Client: My antibody Fv covers a surface of helices, strand edges and loops on 8-oxo-dGTP diphosphatase from Bacteroidota, possibly one domain of the protein.

The target is: MIKVTCAVIIKNGLILAVQRNATQSNPLKWEFPGGKIENGESETDCLLREIQEELEIKVKLDQRLTPVQCNYERNPIELIPYLVTHLSGAIQLQEHIDFKWLLPEELESMDWADADLPVVQEVLNLTSENLIERRV

The starting Fv is: VH: EVQLQQSGPELVKPGASVKMSCKASGYTFTDHKMNWVKQSHGKSLEWIGRIFPMFNIAFYNQKFKGKATLTVDKSSRTAHMELRSLTSADSALYFCVRPDEEDSNILGYWGQGTTVTVSS VL: DILLTQSPAILSVSPGERVSFSCRASQSLGNGLHWYQQRTNGSPRLVIKYASQLESGIPSRFSGSGSGTDFTLSINSVESEDIADYYCQQFKQLPWTFGGGTKLEIK

A model of the two together, with the target as the first chain:
């Protein structure tokens, strides 16, 4: 089973989504940025490395979210998401063709890659619970 | 061989609801999303939304939120769409559509369609 | 929503003629457009994917071109089996949208 990390990057209440390019597998789908864990690499080292390589920004790790097991082109993967906070840097795309900073209510309008769907639902639940608690 | 068998035609009154089915065979049902497409009399095609059976998660075209509800029954390998509060504008041909094997951007496998006729 | 405008509404040609179908998008799609054929009483069938890639099993007389906002489906030498409605569809963003279609008739 291939292990992949991804980052739910938060900046000022907005959530970053990136779009896969047309020549990649799962072309033009939206995803949370990340990549495969390399031999001897921890989840968190992988996450930080991939964010720097793909986006050229600095982030702070906040929380590990629920891993998702999914088939990708008939190969099993485990997607390991982390909630992270943007610290500095402007997005500089290295492989993705577009990015968007989304309000939580905009998440469901994006054409997400299959494995990212449960992560989107978990993020929506977290934002809803926070809003409910603040209103009490 | 991938096959999508849709339920038969429906003649219904305004204000009622209808639930149609799309039975899938020839592949692992949970591996692929199921899309739904409306074809209005005369030509118009509209994407209604899709459901991913693996996670039981549906995404809708905003135009159809509140009108359509997408569900799946994994045990019978059947996708369902319910349309509520029917009007004459809902009279149409409705397709279930599975994506191509390796690319979910491609609407590769279409059911035969279910005709809904809303009449007084 | 991304609006797709197909023109003309009807193409009427003689067998063996070249025909072209136009699809114009309200914003850039890159190559994020498919073409479908729908025969009378049939379900839509994919013909061209990603603007220009011929789908397996489709005759080589079909081709697609264009990118951005202007796209063309062409049939080099029209045959009677090509009588159908043709639709473009964008998949660059949700909701996925279709053009209004172009009907191909043979004189």
């Amino acid at each position: 089973m291939i292990k992949v990390t991804c980052a739910v990057i938060i900046k000022n209440g907005l959530i970053l989504a990136v779009q896969r390019n047309a020549t990649q597998s799962n072309p033009l789908k939206w995803e949370f940025p990340g990549g495969k864990i390399e031999n001897g690499e921890s989840e968190t080292d992988c996450l930080l490395r991939e964010i720097q390589e793909e986006l050229e920004i600095k982030v702070k790790l906040d929380q590990r979210l629920t891993p998702v097991q999914c088939n990708y082109e008939r190969n099993p993967i485990e997607l390991i998401p982390y909630l992270v906070t943007h610290l500095s840097g402007a997005i500089q795309l290295q492989e993705h063709i577009d990015f968007k900073w989304l309000l939580p209510e905009e998440l469901e309008s994006m054409d997400w890659a299959d494995a990212d769907l449960p992560v989107v639902q978990e993020v929506l639940n977290l934002t809803s619970e926070n809003l409910i608690e603040r209103r009490v | 061989e991938v096959q999508l068998q849709q339920s038969g035609p429906e003649l219904v009154k305004p204000g009622a609801s209808v639930k149609m089915s799309c039975k899938a065979s020839g592949y692992t049902f949970t591996d692929h999303k199921m899309n739904w497409v409306k074809q209005s009399h005369g030509k118009s095609l509209e994407w209604i939304g899709r459901i991913f059976p693996m996670f039981n998660i549906a995404f809708y075209n905003q135009k159809f939120k509140g009108k359509a509800t997408l569900t799946v029954d994994k045990s019978s390998r059947t996708a369902h769409m319910e349309l509520r509060s029917l009007t004459s504008a809902d009279s149409a041909l409705y397709f279930c559509v599975r994506p191509d094997e390796e690319d979910s951007n491609i609407l590769g496998y279409w059911g035969q369609g279910t005709t809904v006729t809303v009449s007084s | 929503d991304i609006l797709l405008t197909q023109s003309p509404a009807i193409l009427s040609v003689s067998p063996g003629e070249r025909v072209s179908f136009s699809c114009r998008a309200s914003q850039s799609l890159g190559n994020g457009l498919h073409w479908y054929q729908q025969r009378t009483n049939g379900s839509p069938r994919l013909v061209i994917k990603y603007a220009s890639q011929l789908e397996s099993g489709i005759p080589s007389r079909f081709s697609g071109s264009g990118s951005g906002t202007d796209f063309t489906l062409s049939i080099n030498s029209v045959e009677s089996e090509d009588i159908a409605d043709y639709y473009c569809q964008q998949f660059k963003q949700l909701p996925w949208t279709f053009g209004g279609g172009t009907k191909l008739e043979i004189k």

What does that surface offer?

Consultant: A hydrophobic patch of Val68, Cys70, Leu117 and Pro118 meets CDR-H2. Nearby are the charged Lys29, Asp111 and Asp114, and a loop bearing Pro27. H: and L: mark the binder's heavy and light chains, each numbered sequentially; unprefixed residues are the target's. Every structure and binding effect here is computed, not measured.

Client: What does H:Ser104→Asp do in CDR-H3?

Consultant: It is predicted to bind better and becomes the incumbent, the design to beat. Serine's hydrogen bond to Lys29 becomes a salt bridge, which probably outweighs placing another negative charge near Asp114.

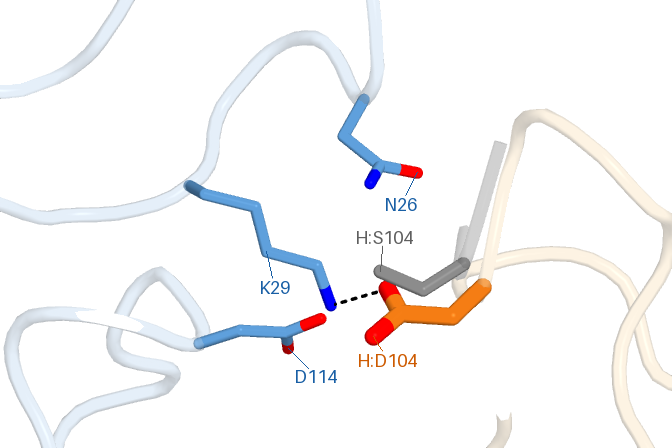
H:Ser104→Asp with Asn26, Lys29 and Asp114, the old side chain gray, the new one orange and target residues blue. In every panel, a dashed line is a polar contact in that particular model; some don't hold up in repeat predictions, and the text doesn't count them.

Client: How about H:Ile57→Pro in CDR-H2, with H:Glu101→Leu and H:Glu102→Met in CDR-H3?

Consultant: Predicted binding is far worse, with no reliable pose. H:Ile57 rests against Leu117 and Pro118, whereas H:Glu101 only grazes Arg74 and H:Glu102 has no lasting contact. Proline might disrupt the packing or the backbone, but no mutation is isolated.

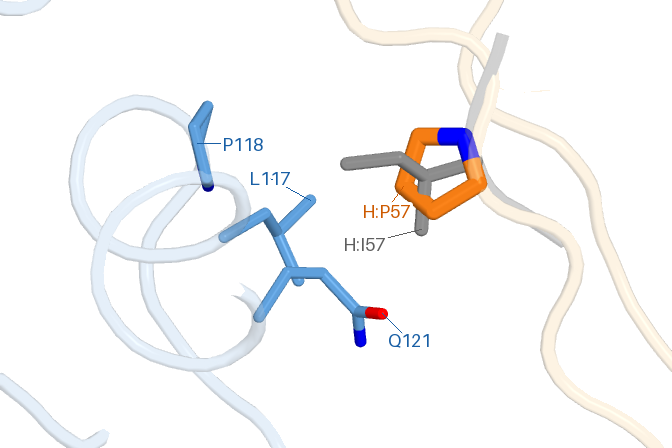
H:Ile57→Pro, overlaid on the earlier pose, with Leu117, Pro118 and Gln121.

Client: And H:Phe52→Ile, H:Ile57→Leu and H:Asp104→Tyr together?

Consultant: This variant is predicted to bind far worse, and its placement is uncertain. It removes the Lys29 salt bridge while reshaping two CDR-H2 side chains: H:Phe52, against Asp114 and Leu117, and H:Ile57, against Leu117 and Pro118. Any of these could be responsible.

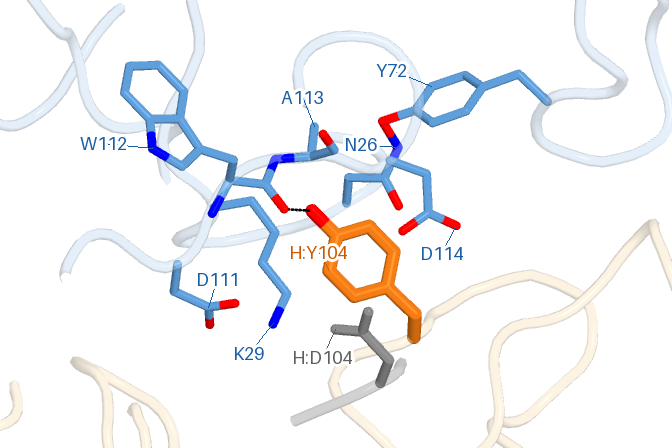
H:Asp104→Tyr with Lys29, Asp111 and Asp114 among its neighbors.

Client: What about H:Phe59→Leu in CDR-H2 with L:Leu94→Trp in CDR-L3?

Consultant: The pair is predicted to bind worse, without a trustworthy pose. In the incumbent, H:Phe59 lies against Glu108 and Leu117, and L:Leu94 against Asp111. Shrinking one could leave a gap, and enlarging the other could cause crowding.

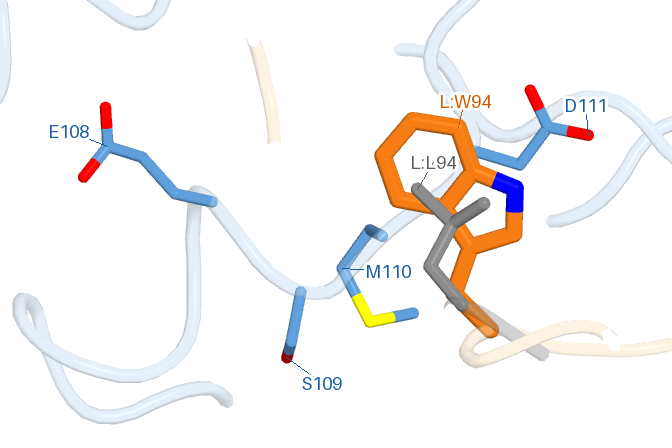
L:Leu94→Trp with Glu108, Ser109, Met110 and Asp111.

Client: What happens with H:Asp103→Gly in CDR-H3?

Consultant: Predicted binding is better, making this the incumbent. Aspartate only brushes Pro27, and glycine holds no contact. The pose shifts: H:Lys65 gains a salt bridge to Glu108, while H:Asn105 loses its hydrogen bond to Lys29. The benefit may come from that repositioning.

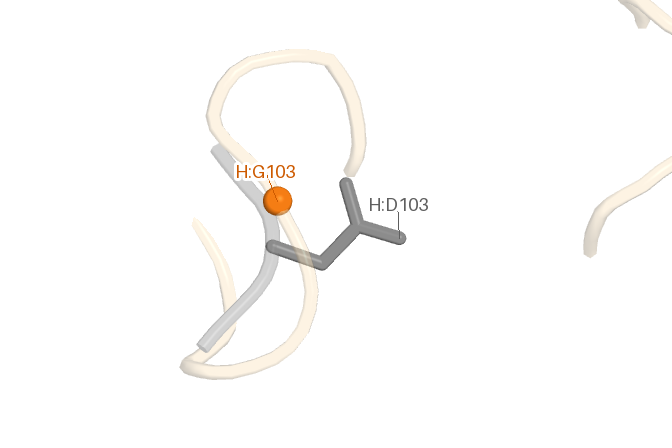
H:Asp103→Gly, with the old binder overlaid on the new pose and no target residue near enough to draw.

Client: Does H:Lys33→Arg in CDR-H1 change anything?

Consultant: It is predicted to bind worse. Both side chains pair with Asp114 and sit near the similarly charged Lys29. Arginine adds a hydrogen bond to the Trp112 backbone, so the contacts do not explain the decline.

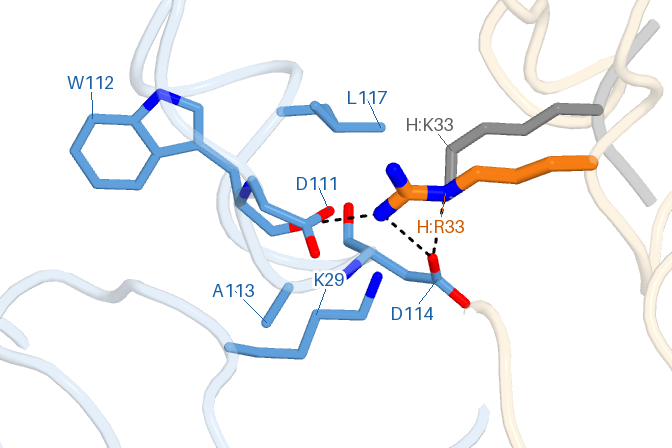
H:Lys33→Arg with Lys29, Asp111, Trp112 and Asp114.

Client: And L:Lys92→His in CDR-L3?

Consultant: Predicted binding is about the same, so the incumbent stays. Neither side chain keeps contact with the target, which probably makes the lost charge unimportant.

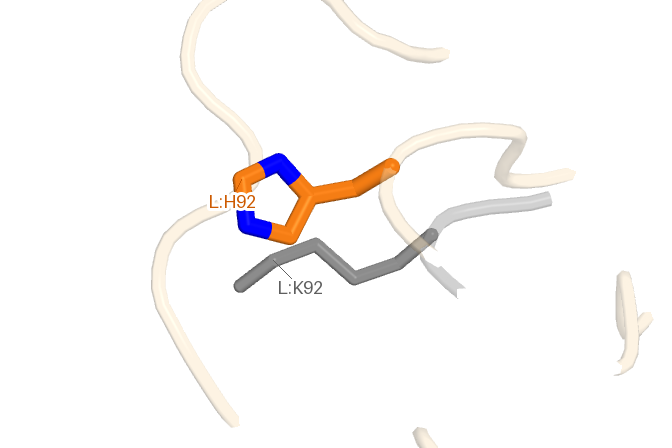
L:Lys92→His, with no target residue in drawing range.

Client: What comes of H:Phe52→Gly?

Consultant: The variant is predicted to bind far worse and has no dependable pose. The ring lies against Asp114 in this incumbent. Removing it may leave a cavity or loosen CDR-H2.

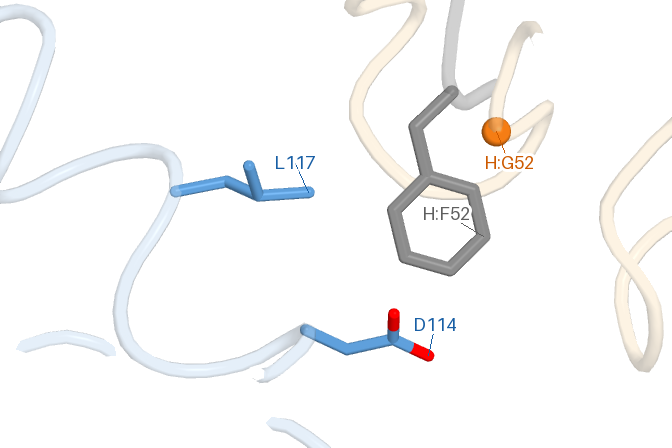
H:Phe52→Gly with Asp114 and Leu117.

Client: How does L:Asn31→Phe in CDR-L1 fare?

Consultant: It leaves predicted binding essentially unchanged and is not kept. Neither asparagine nor the larger ring steadily reaches the target in this pose.

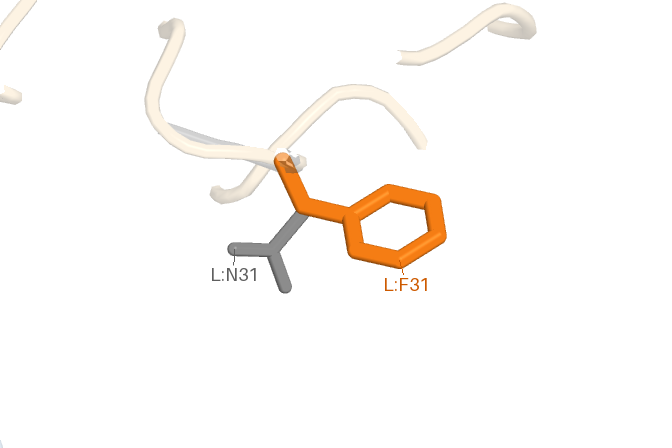
L:Asn31→Phe, with the old binder overlaid on the new pose and no target residue close enough to show.

Client: Suppose H:Lys33→Arg, H:Glu101→Asp and L:Asn31→Phe are combined?

Consultant: They are predicted to bind worse. Arginine again keeps the Asp114 salt bridge, stays near Lys29 and adds the Trp112 backbone bond. The other two positions have no stable contact before or after. This resembles arginine alone, and the contacts again offer no explanation.

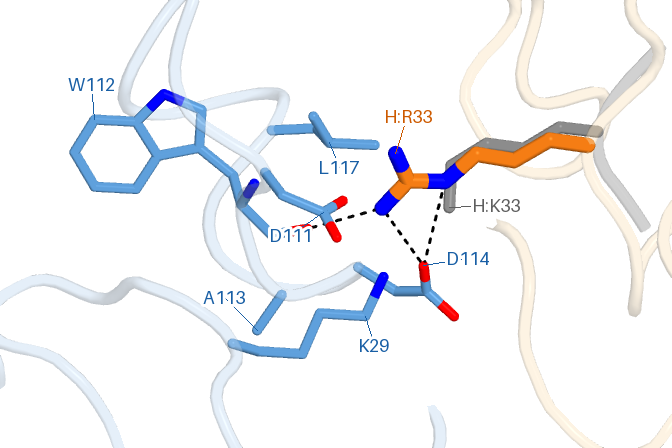
H:Lys33→Arg in the triple variant, with Lys29, Asp111, Trp112 and Asp114.

Client: And H:Lys33→Arg, H:Gly103→Asp and L:Asn31→Phe?

Consultant: This combination is predicted to bind far better, and all three carry forward. In a shifted pose, H:Arg33 forms salt bridges with both Asp111 and Asp114 and bonds to the Trp112 backbone. The restored H:Asp103 lies against Pro27, while L:Phe31 still has no steady partner.

Elsewhere, H:Asp31 gains a hydrogen bond to Asn71, and the backbones of H:Glu102 and H:Asp104 bond to Asn26. H:Asp104 escapes its unfavorable proximity to Asp114, though it lies near Asp111, and the H:Lys65 bridge to Glu108 goes. The mutations may cooperate through the new pose; none earns the credit alone.

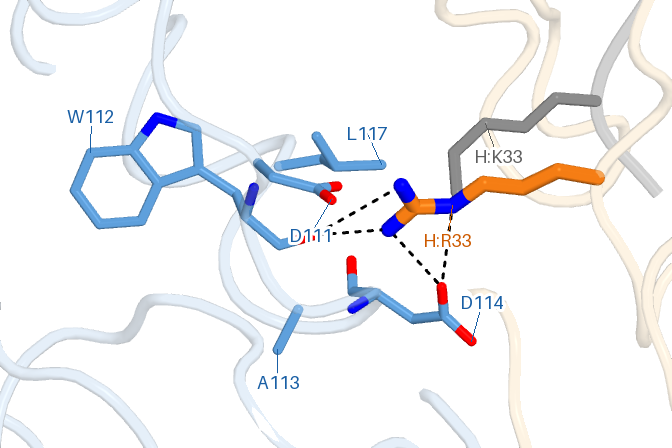
H:Lys33→Arg with Asp111, Trp112, Ala113, Asp114 and Leu117.

Client: What about L:Tyr50→Asn in CDR-L2?

Consultant: Far worse binding is predicted. Tyrosine just skims Pro27 and Leu28, and asparagine loses that touch, while H:Lys65 regains its bridge to Glu108. So light a contact hardly explains the drop; the ring might also brace neighboring loops.

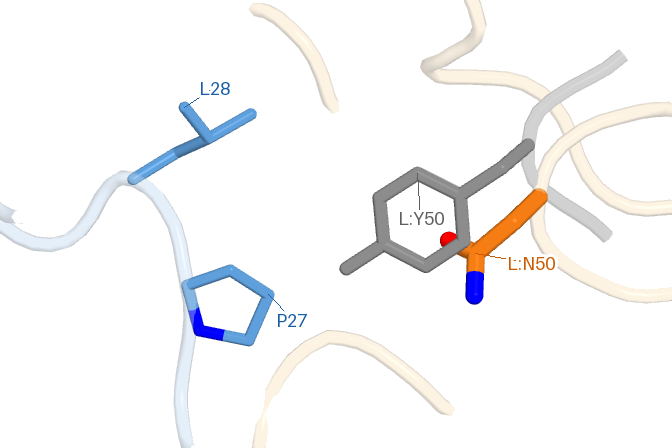
L:Tyr50→Asn with Pro27 and Leu28.

Client: Take H:Phe55→Leu in CDR-H2, with H:Asp103→Ser and H:Asp104→Val.

Consultant: That variant is predicted to bind far worse, and no convincing pose emerges. It alters the ring covering Val68, Cys70 and Pro118, changes the residue against Pro27, and removes the charge paired with Lys29. Their separate costs are unknown.

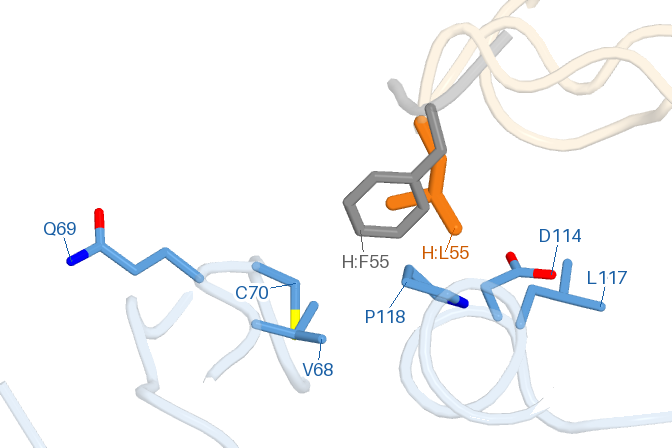
H:Phe55→Leu with Val68, Cys70, Leu117 and Pro118.

Client: And H:Phe55→Asp by itself?

Consultant: Predicted binding is far worse, with the placement unresolved. A small, charged side chain replaces the ring over Val68, Cys70 and Pro118. That patch probably needs nonpolar cover and offers little compensation for stripping water from a carboxylate.

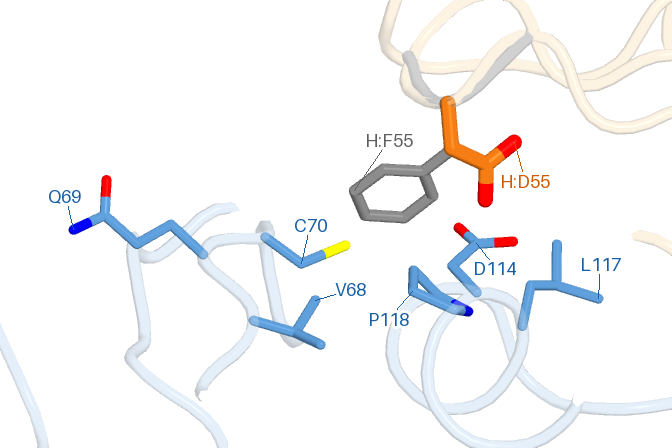
H:Phe55→Asp, overlaid on the earlier pose, with Val68, Cys70 and Pro118.

Client: How does H:Asp104→Asn compare?

Consultant: It is predicted to bind worse. Asparagine keeps the backbone bond to Asn26 and the packing against Lys29, and adds a hydrogen bond to Asp114. Like-charge encounters with Asp111, and between H:Arg50 and Lys29, disappear. But so does the Lys29 salt bridge. As with serine, the comparison suggests that negative charge matters here.

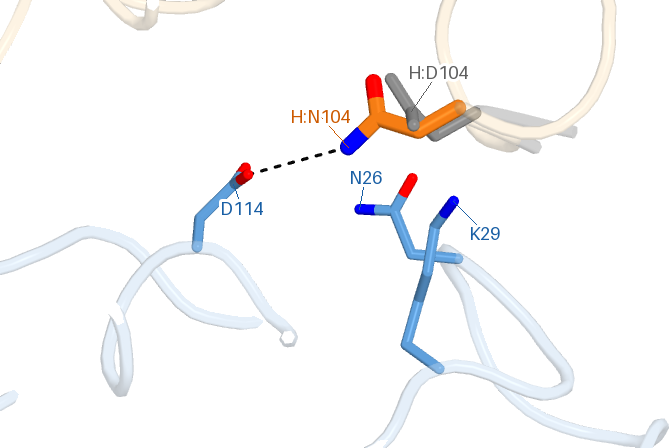
H:Asp104→Asn with Asn26, Lys29 and Asp114.

Client: What about H:Phe52→Gly with L:Gly30→Ser in CDR-L1?

Consultant: Together they are predicted to bind better, and both are kept. Glycine gives up the ring's packing on Asp114 and Leu117, retaining a faint touch on Asp114. H:Phe55 now reaches Asp114 and Ala115, and H:Arg33 rests against Asp114 instead of forming a salt bridge with it. The H:Asp31 bond to Asn71 and the H:Phe59 contact with Glu108 are lost. Light-chain position 30 holds no contact either way.

Neighbors may be filling the vacated space. However, the same glycine alone is predicted to be far worse in an earlier incumbent, so the difference could lie in the intervening mutations, the serine, or both.

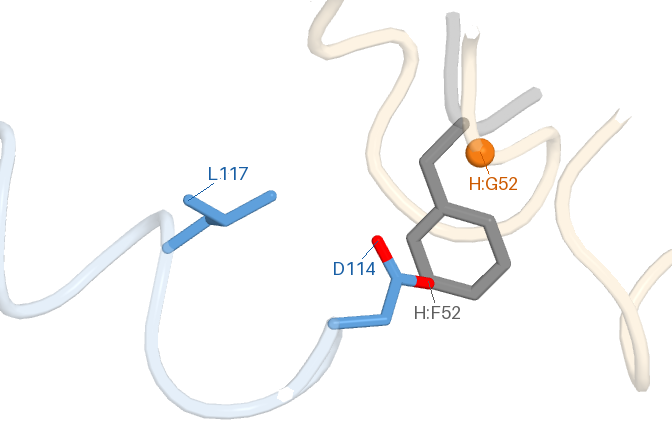
H:Phe52→Gly in the double variant, with Asp114 and Leu117.

Client: And H:Asn105→His in CDR-H3?

Consultant: The prediction is far worse binding, with no credible pose. Asparagine hydrogen-bonds to both the Pro27 backbone and Lys29. Histidine is also polar, but its bulkier ring probably cannot match that geometry.

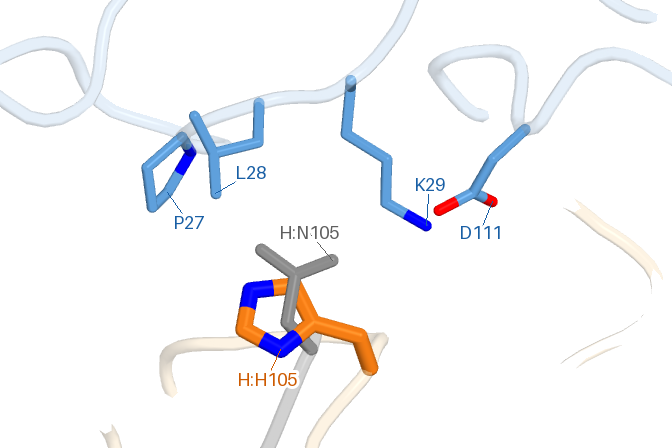
H:Asn105→His with Pro27, Leu28, Lys29 and Asp111.

Client: Which design comes out best?

Consultant: The one carrying H:Lys33→Arg, H:Phe52→Gly, H:Ser104→Asp, L:Gly30→Ser and L:Asn31→Phe. It is predicted to bind far better than the start, with a confidently modelled interface in which L:Phe31 now rests against Leu28 and Ile97.

Its sequence is: VH: EVQLQQSGPELVKPGASVKMSCKASGYTFTDHRMNWVKQSHGKSLEWIGRIGPMFNIAFYNQKFKGKATLTVDKSSRTAHMELRSLTSADSALYFCVRPDEEDDNILGYWGQGTTVTVSS VL: DILLTQSPAILSVSPGERVSFSCRASQSLSFGLHWYQQRTNGSPRLVIKYASQLESGIPSRFSGSGSGTDFTLSINSVESEDIADYYCQQFKQLPWTFGGGTKLEIK

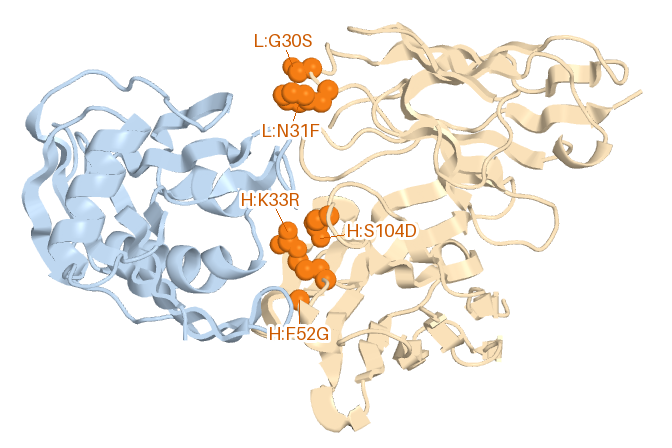
The final complex, with the target pale blue, the binder pale orange and side chains differing from the start as orange spheres.

Client: So what does this target want from a binder?

Consultant: The predictions favor nonpolar cover on the hydrophobic patch: H:Phe55 over Val68, Cys70 and Pro118, flanked by H:Met54 on Cys70 and H:Ile57 on Leu117 and Pro118. Around Lys29 they favor the negative H:Asp104 and the compact amide of H:Asn105, which also holds the Pro27 backbone. Opposite Asp111 and Asp114, the modelled interface keeps positive side chains, with H:Arg50 bridging to Asp111 and H:Arg33 bonding to the Trp112 backbone.

The predictions argue against putting aspartate at H:55, neutralizing H:104, placing histidine at H:105, or trading L:Tyr50 for asparagine despite its light contact. H:Arg33 and H:Gly52 are favored only in particular combinations, so neither should be transplanted on its own.